Researcher: The target is the G10 protein from leotiomyceta: MPPVRTSRNRKPPPAGFDDIEDTLLEFSNKMKDAENAPHEGKKKHEVLWPIFQISHQRSRYIYDLYYEKEAISKQLYDWLLKNNYADANLIAKWKKQGYEKLCCLRCIQTKETNFNATCICRVPKAQLKEDQMIQCVSCGCRGCASSD

The starting design is a 73-residue minibinder: GMSEEEEYELVREMLRELLREKGIEFSPEEEEILARQLHYFFRMNFGGVDEEDGRDAIRSFLRNLYKYLFRNQ

Folding the sequences together gives this model.
Amino acid sequence: MPPVRTSRNRKPPPAGFDDIEDTLLEFSNKMKDAENAPHEGKKKHEVLWPIFQISHQRSRYIYDLYYEKEAISKQLYDWLLKNNYADANLIAKWKKQGYEKLCCLRCIQTKETNFNATCICRVPKAQLKEDQMIQCVSCGCRGCASSD
Amino acid sequence: GMSEEEEYELVREMLRELLREKGIEFSPEEEEILARQLHYFFRMNFGGVDEEDGRDAIRSFLRNLYKYLFRNQ
Repeated sequence: MPPVRTSRNRKPPPAGFDDIEDTLLEFSNKMKDAENAPHEGKKKHEVLWPIFQISHQRSRYIYDLYYEKEAISKQLYDWLLKNNYADANLIAKWKKQGYEKLCCLRCIQTKETNFNATCICRVPKAQLKEDQMIQCVSCGCRGCASSD
Repeated sequence: GMSEEEEYELVREMLRELLREKGIEFSPEEEEILARQLHYFFRMNFGGVDEEDGRDAIRSFLRNLYKYLFRNQ
């Protein structure tokens, strides 16, 4: 379900939250700015790209804190995921070899009706034609292959 | 619960309803791109839906995103 919205559960966050709170506030402000930005000249699916990109950046920040830097406790990490500060399903993919830079889950979805194919943004740049432009329709990513 | 494809079809159906309410026509291709994007964003926030209350959750979610998507129109 959505992030916790009940004011009756005013427990303080786990220890360590104070150390990252300003950075999380910066992501929240970026999200608010993106929501208020003008949309002139954009297709409707492009309007959502900044939202996905900021969410990806925030998820990456929390992933790096826990898995790369070991800078936050498991209790704080689990609390952050429970409160939707990061995309737990995307983080699970980042832990798998070959998906370390995955831009979104849509890019690796295989369906019988949709070509059983990964998104072109998953193709390493060395395998693309010279000057081939690629962009994920879901989040606007211009390449997320781990070898790049 | 609903399969992921059943969720997508529900999202797409409700997107059509909201577009019709706003008097907006999309090509089937544009509709599919946006519906897939909205379905993914919905799953990212909710993990999926049960059919019982899922229609209301999807409808509320889409109405909030409509305000965002069409704010400058």

What is the site like?

Modeller: It is largely helical. Target M31, L48, I51 and F52 offer hydrophobic surface, while E35, H39, K44, H45, D87 and R106 supply polar groups. All structures and outcomes here are computed predictions, untested by experiment. The starting design has no reliable placement on the target.

Researcher: What do the binder mutations L19F, E25S and F41L do together?

Modeller: The variant is predicted to bind much more tightly and becomes the current lead. L41, in helix 2, rests against target F52, while F19 and S25 make no lasting contact. The smaller leucine may fit better than phenylalanine, though its effect is not isolated.

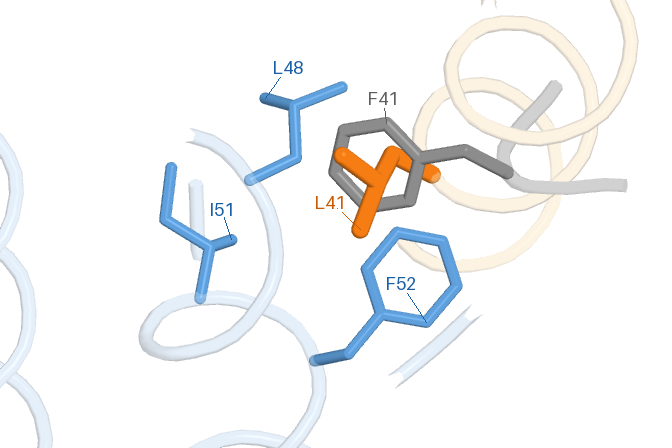
F41L beside target L48, I51 and F52, with the old side chain gray, the new one orange and target residues blue. Dashes in these pictures mark polar contacts in a single prediction; only those that persist from model to model count as bonds in the text.

Researcher: And L34K, L41F, F46Y and Y68L?

Modeller: Predicted binding is much weaker, with no dependable pose. In the current lead, L34 meets target K44 and H45, L41 meets target F52, and Y68 meets target E35. Placing lysine beside a target lysine could hurt, as could restoring the ring at 41.

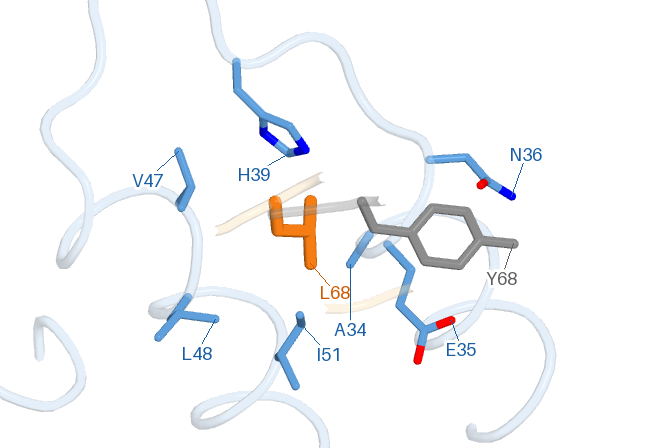
Y68L near target E35, H39, V47 and L48.

Researcher: How about Q37W with M44H?

Modeller: This variant is predicted to bind far more weakly and loses its defined placement. Binder Q37 hydrogen-bonds to the backbone of target H45 and S138, a bridge that bulky tryptophan probably cannot reproduce. M44's packing against target S55 and D87 may suffer too.

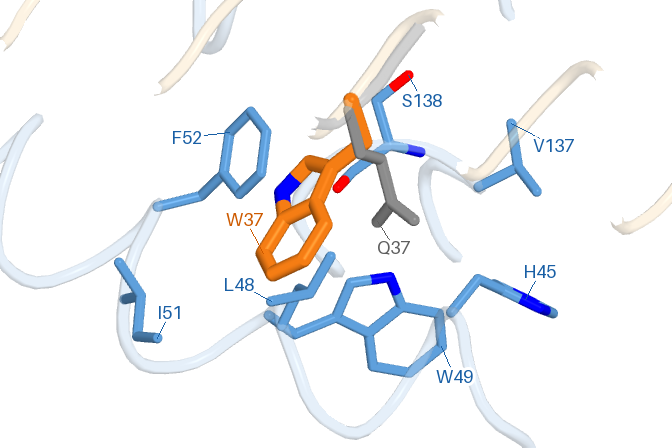
Q37W laid onto the earlier pose, among target H45, L48, F52 and S138.

Researcher: What about S27T and R71K?

Modeller: Much weaker binding is predicted. In helix 3, lysine keeps arginine's hydrogen bond to the target E35 backbone but loses the one to N36. Binder loop position 27 has no steady contact either way. Binder E30 also lets go of target H45, which the local changes do not readily explain.

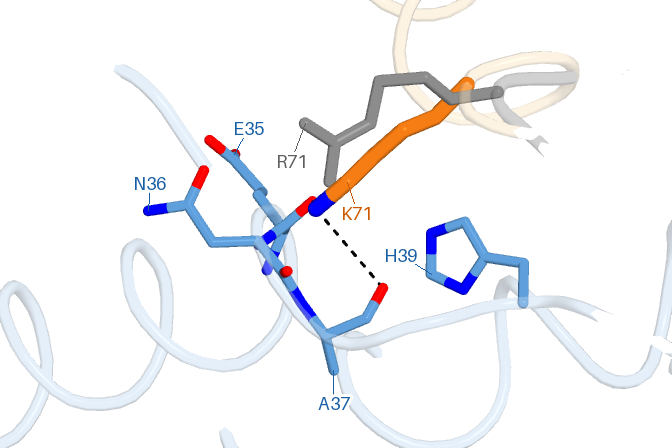
R71K beside target E35, N36 and H39.

Researcher: And E30H with I33V?

Modeller: They are predicted to make the design bind far more weakly, without a settled pose. E30 hydrogen-bonds to both the backbone and side chain of target H45, and I33 lies against target H45 and V137. Histidine likely replaces the carboxylate poorly, and valine has less reach.

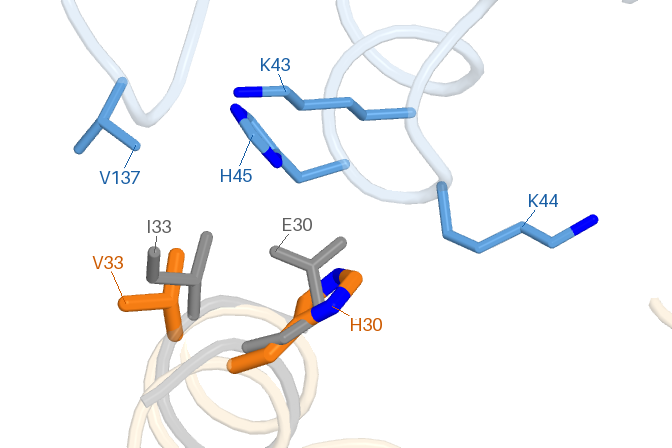
E30H and I33V laid onto the earlier pose, near target K44, H45 and V137.

Researcher: What happens with E30F and R71K?

Modeller: The variant is expected to bind much more weakly, and its position is uncertain. Phenylalanine's side chain cannot accept the hydrogen bonds from target H45, although the lysine may share responsibility.

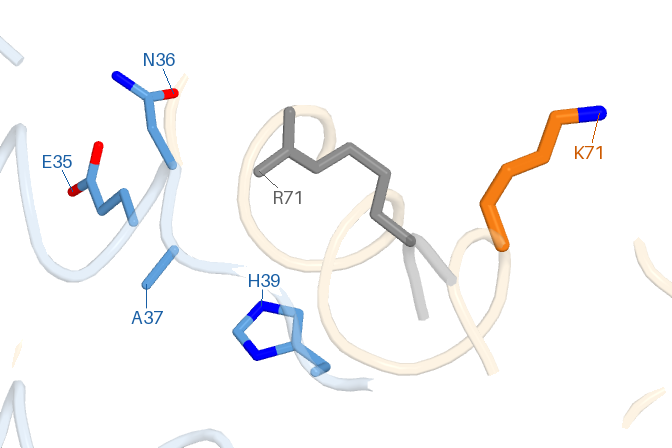
R71K with target E35, N36, A37 and H39.

Researcher: What of R36L, L38E, Y40F and N45G?

Modeller: Binding is predicted to be far weaker, with no clear docking. L38E puts a charge where leucine touched target L48, and Y40F removes the hydroxyl suited to bonding with target D87. These plausible costs may outweigh any relief from removing R36's positive charge near target R106.

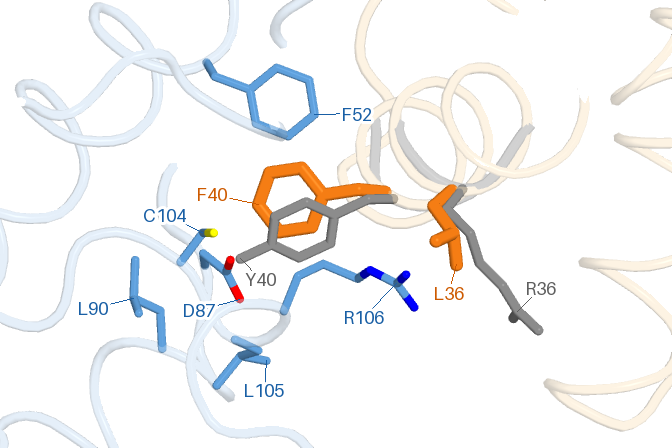
Y40F and R36L laid onto the earlier pose, near target F52, D87 and R106.

Researcher: And N45G paired with R71K?

Modeller: This pair is predicted to bind more tightly and becomes the current lead. Loop residue 45 still only grazes the target, and K71 rests on target H39 without arginine's hydrogen bonds. Binder L41 gains target L48, while binder M44 trades target S55 for A86. Glycine's flexibility may let helix 2 settle, but both mutations also appeared in losing variants, so context matters.

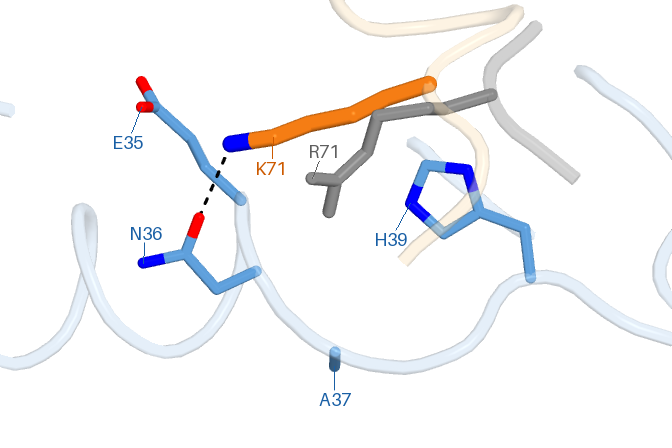
R71K next to target E35, N36 and H39.

Researcher: What about the reversions F19L, L41F, G45N and K71R?

Modeller: The result is predicted to bind much more weakly, with no reliable pose. Only E25S remains, so that mutation is insufficient alone. Losing leucine's fit against target L48 and F52 may contribute.

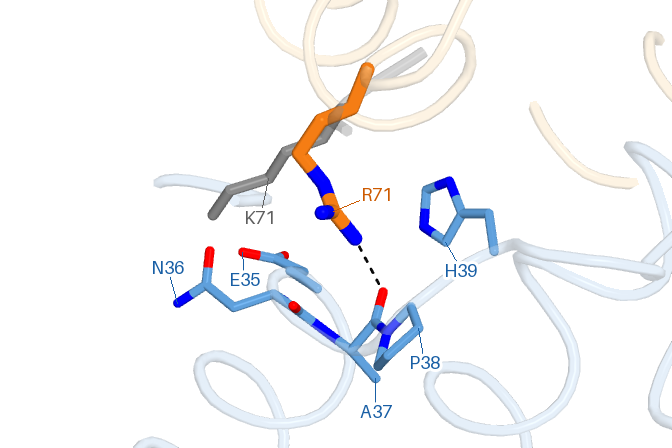
K71R near target E35, N36 and H39.

Researcher: How do E30D, R36Y and L65Y fare?

Modeller: Predicted binding is essentially unchanged, so the current lead stays. The shorter D30 loses target H45, but Y36 lies against target R106 and S138 without charge repulsion, and Y65 packs more fully against target L48. Gains and losses may cancel.

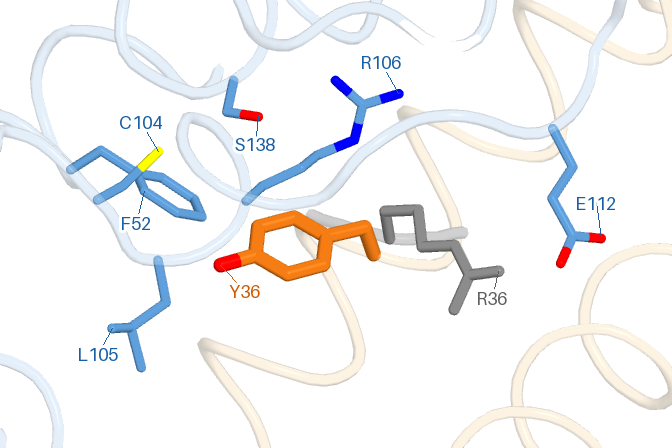
R36Y beside target R106 and S138.

Researcher: And E32K, D50S and Y68W?

Modeller: That variant is predicted to bind more weakly. Tryptophan reaches target M1 but loses tyrosine's contacts with target H39 and I51 and its hydrogen bond to the V47 backbone. Binder L38 also leaves target L48. Positions 32 and 50 had little contact to lose, though both mutations remove negative charge.

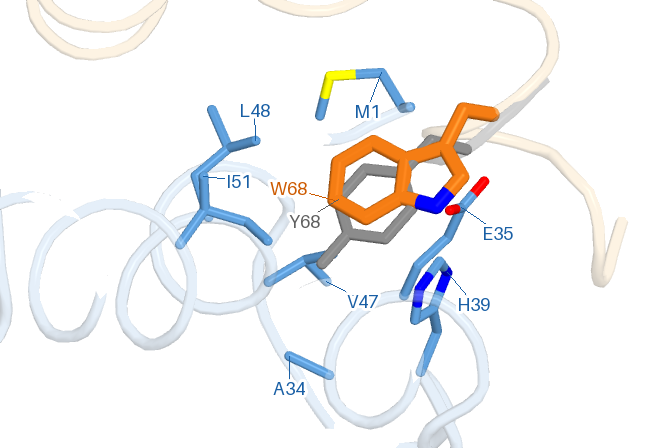
Y68W among target M1, E35, V47 and L48.

Researcher: What do F42D and F46Y give?

Modeller: Weaker predicted binding. D42 forms a salt bridge with target R5, and Y46 adds target M1 to its contacts with M31 and I51. Binder L69 loses target K44, but the contacts do not clearly explain the decline.

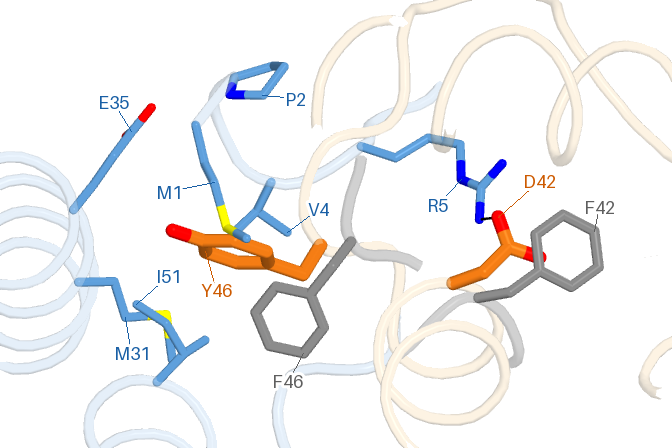
F46Y and F42D near target M1, R5, M31 and I51.

Researcher: How about Q37N and M44E?

Modeller: The design is predicted to bind far more weakly and has no convincing placement. Asparagine may be too short to bridge target H45 and S138, and glutamate brings negative charge to where methionine touched the target's acidic D87.

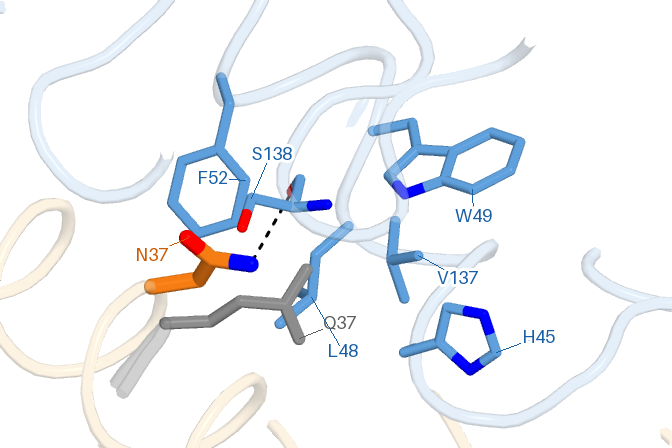
Q37N with target H45, F52 and S138.

Researcher: And E30I, L38V, G45W and V49H?

Modeller: Much weaker binding is expected. I30 cannot keep the hydrogen bonds to target H45, and V38 only brushes target L48. W45 reaches target M1 and M31, perhaps displacing binder F46, which loses M31. Position 49 stays out of steady contact.

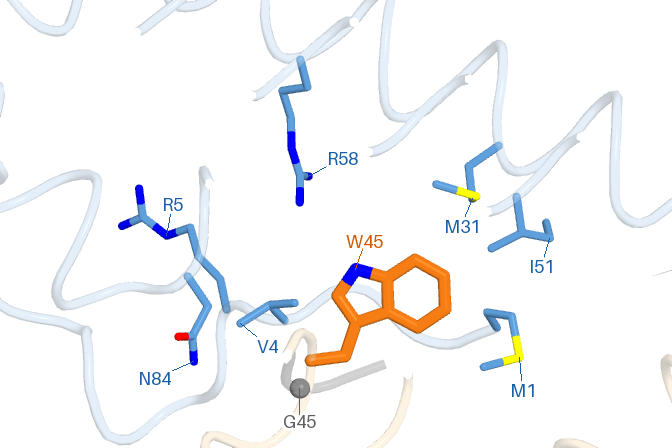
G45W near target M1, M31 and N84.

Researcher: What happens with Q37H and E52F?

Modeller: This variant is predicted to bind much more weakly, with no trustworthy pose. Binder E52 had no lasting target contact, so suspicion falls on losing glutamine's bonds to the backbone of target H45 and S138.

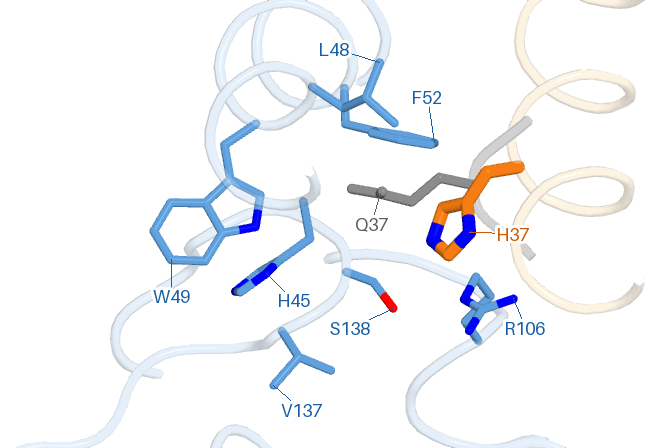
Q37H among target H45, L48, F52 and S138.

Researcher: What about M44T, L65F, Y68W and K71M?

Modeller: Predicted binding is far weaker. F65 and W68 both reach target P2, but the hydrogen bond to target V47 disappears, M71 leaves target H39, and binder Y40 stops packing against target D87. Extra aromatic contact apparently does not compensate.

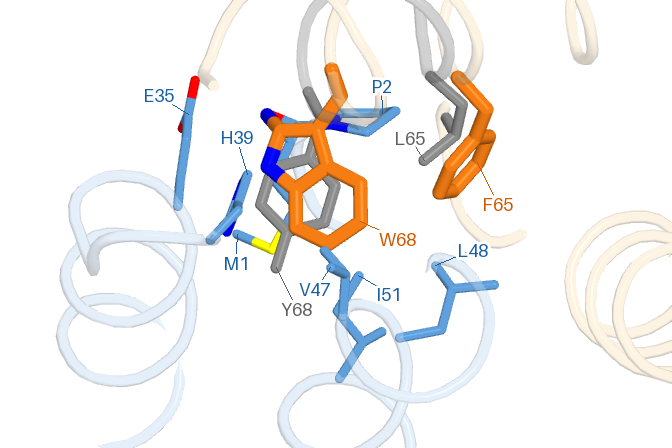
Y68W and L65F beside target P2, V47 and L48.

Researcher: And F26Y, F46Y, Y68L and F70L?

Modeller: The variant is predicted to bind more tightly and becomes the current lead. Y46 keeps target M31 and I51, adds M1 and hydrogen-bonds to E35, which the smaller binder L68 now only skims. Positions 26 and 70 release target K44 as binder F19 takes it up, and binder L41 gains target I51. The new bond may help, but F46Y lost in other combinations, even alongside Y68L.

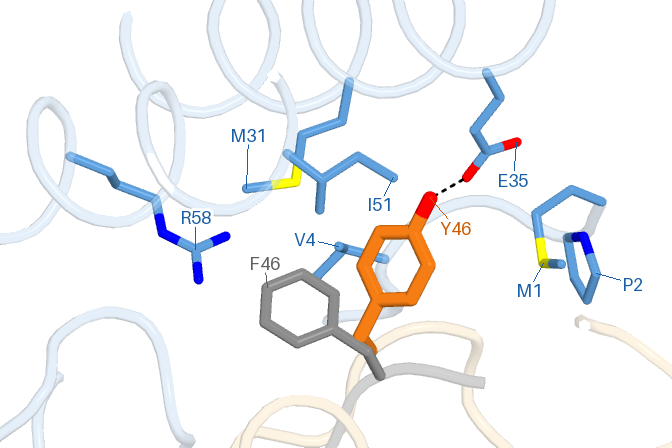
F46Y with target M1, M31, E35 and I51.

Researcher: What do S25E, L41F, Y46F and L68Y do?

Modeller: They are predicted to weaken binding greatly. F46 loses the hydrogen bond to target E35, and binder E30 loses its bonds to target K44 and H45, although Y68 gains bonds to the target backbone. Position 25 still grazes target K44. F41 touches the same residues as leucine, so its bulk may be shifting helix 2.

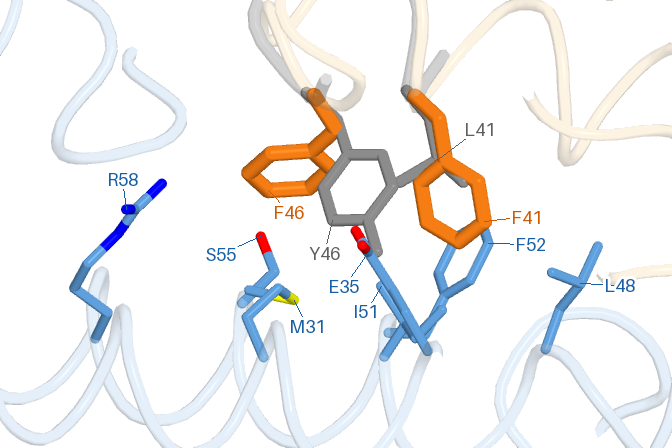
Y46F and L41F near target M31, E35, I51 and F52.

Researcher: And E32D, L41Q, N64D and L65A?

Modeller: This one is predicted to bind much more weakly, with no settled placement. Of these positions, only 41 had steady contacts, so putting polar glutamine against target L48, I51 and F52 is the likeliest cause.

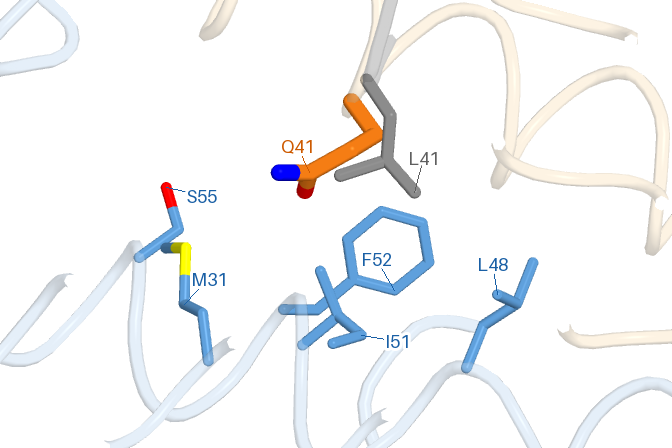
L41Q facing target L48, I51 and F52.

Researcher: Which design is best overall?

Modeller: The current lead, carrying L19F, E25S, F26Y, F41L, N45G, F46Y, Y68L, F70L and R71K. It is predicted to bind much more tightly than the start, with a confidently modelled interface: GMSEEEEYELVREMLRELFREKGISYSPEEEEILARQLHYLFRMGYGGVDEEDGRDAIRSFLRNLYKLLLKNQ

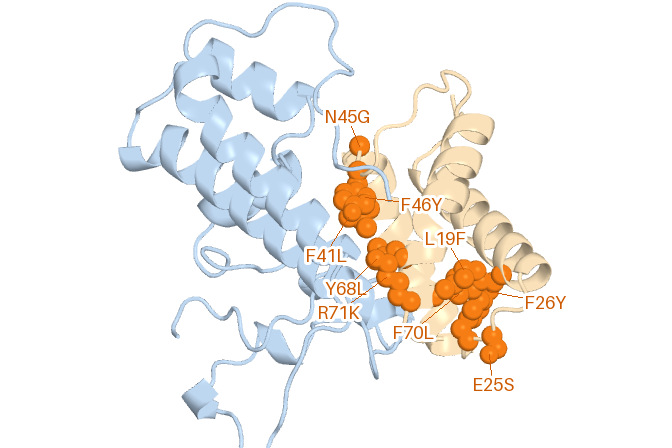
The final complex, with the target pale blue, the binder pale orange and side chains that differ from the start as orange spheres.

Researcher: What does this target want from a binder?

Modeller: The predictions favor an interface built on helix 2, though mutations came in groups and individual roles are inferred. Leucine at 41 fits target L48, I51 and F52, supported by binder L34, L38 and L69 against target L48. Around that core, glutamine at 37 bridges the backbone of target H45 and S138, glutamate at 30 bonds to target H45, and tyrosine at 40 bonds to target D87, which binder M44 also touches. In the following loop, glycine at 45 and a tyrosine at 46 reaching target E35 are favored in combination with their accompanying mutations.

The predictions argue against aromatic or polar residues at 41, replacing Q37, acids at 38 or 44, hydrophobic residues at 30 and tryptophan at 68. They favor preserving the core's fit and its surrounding hydrogen bonds over simply adding contacts at the edge.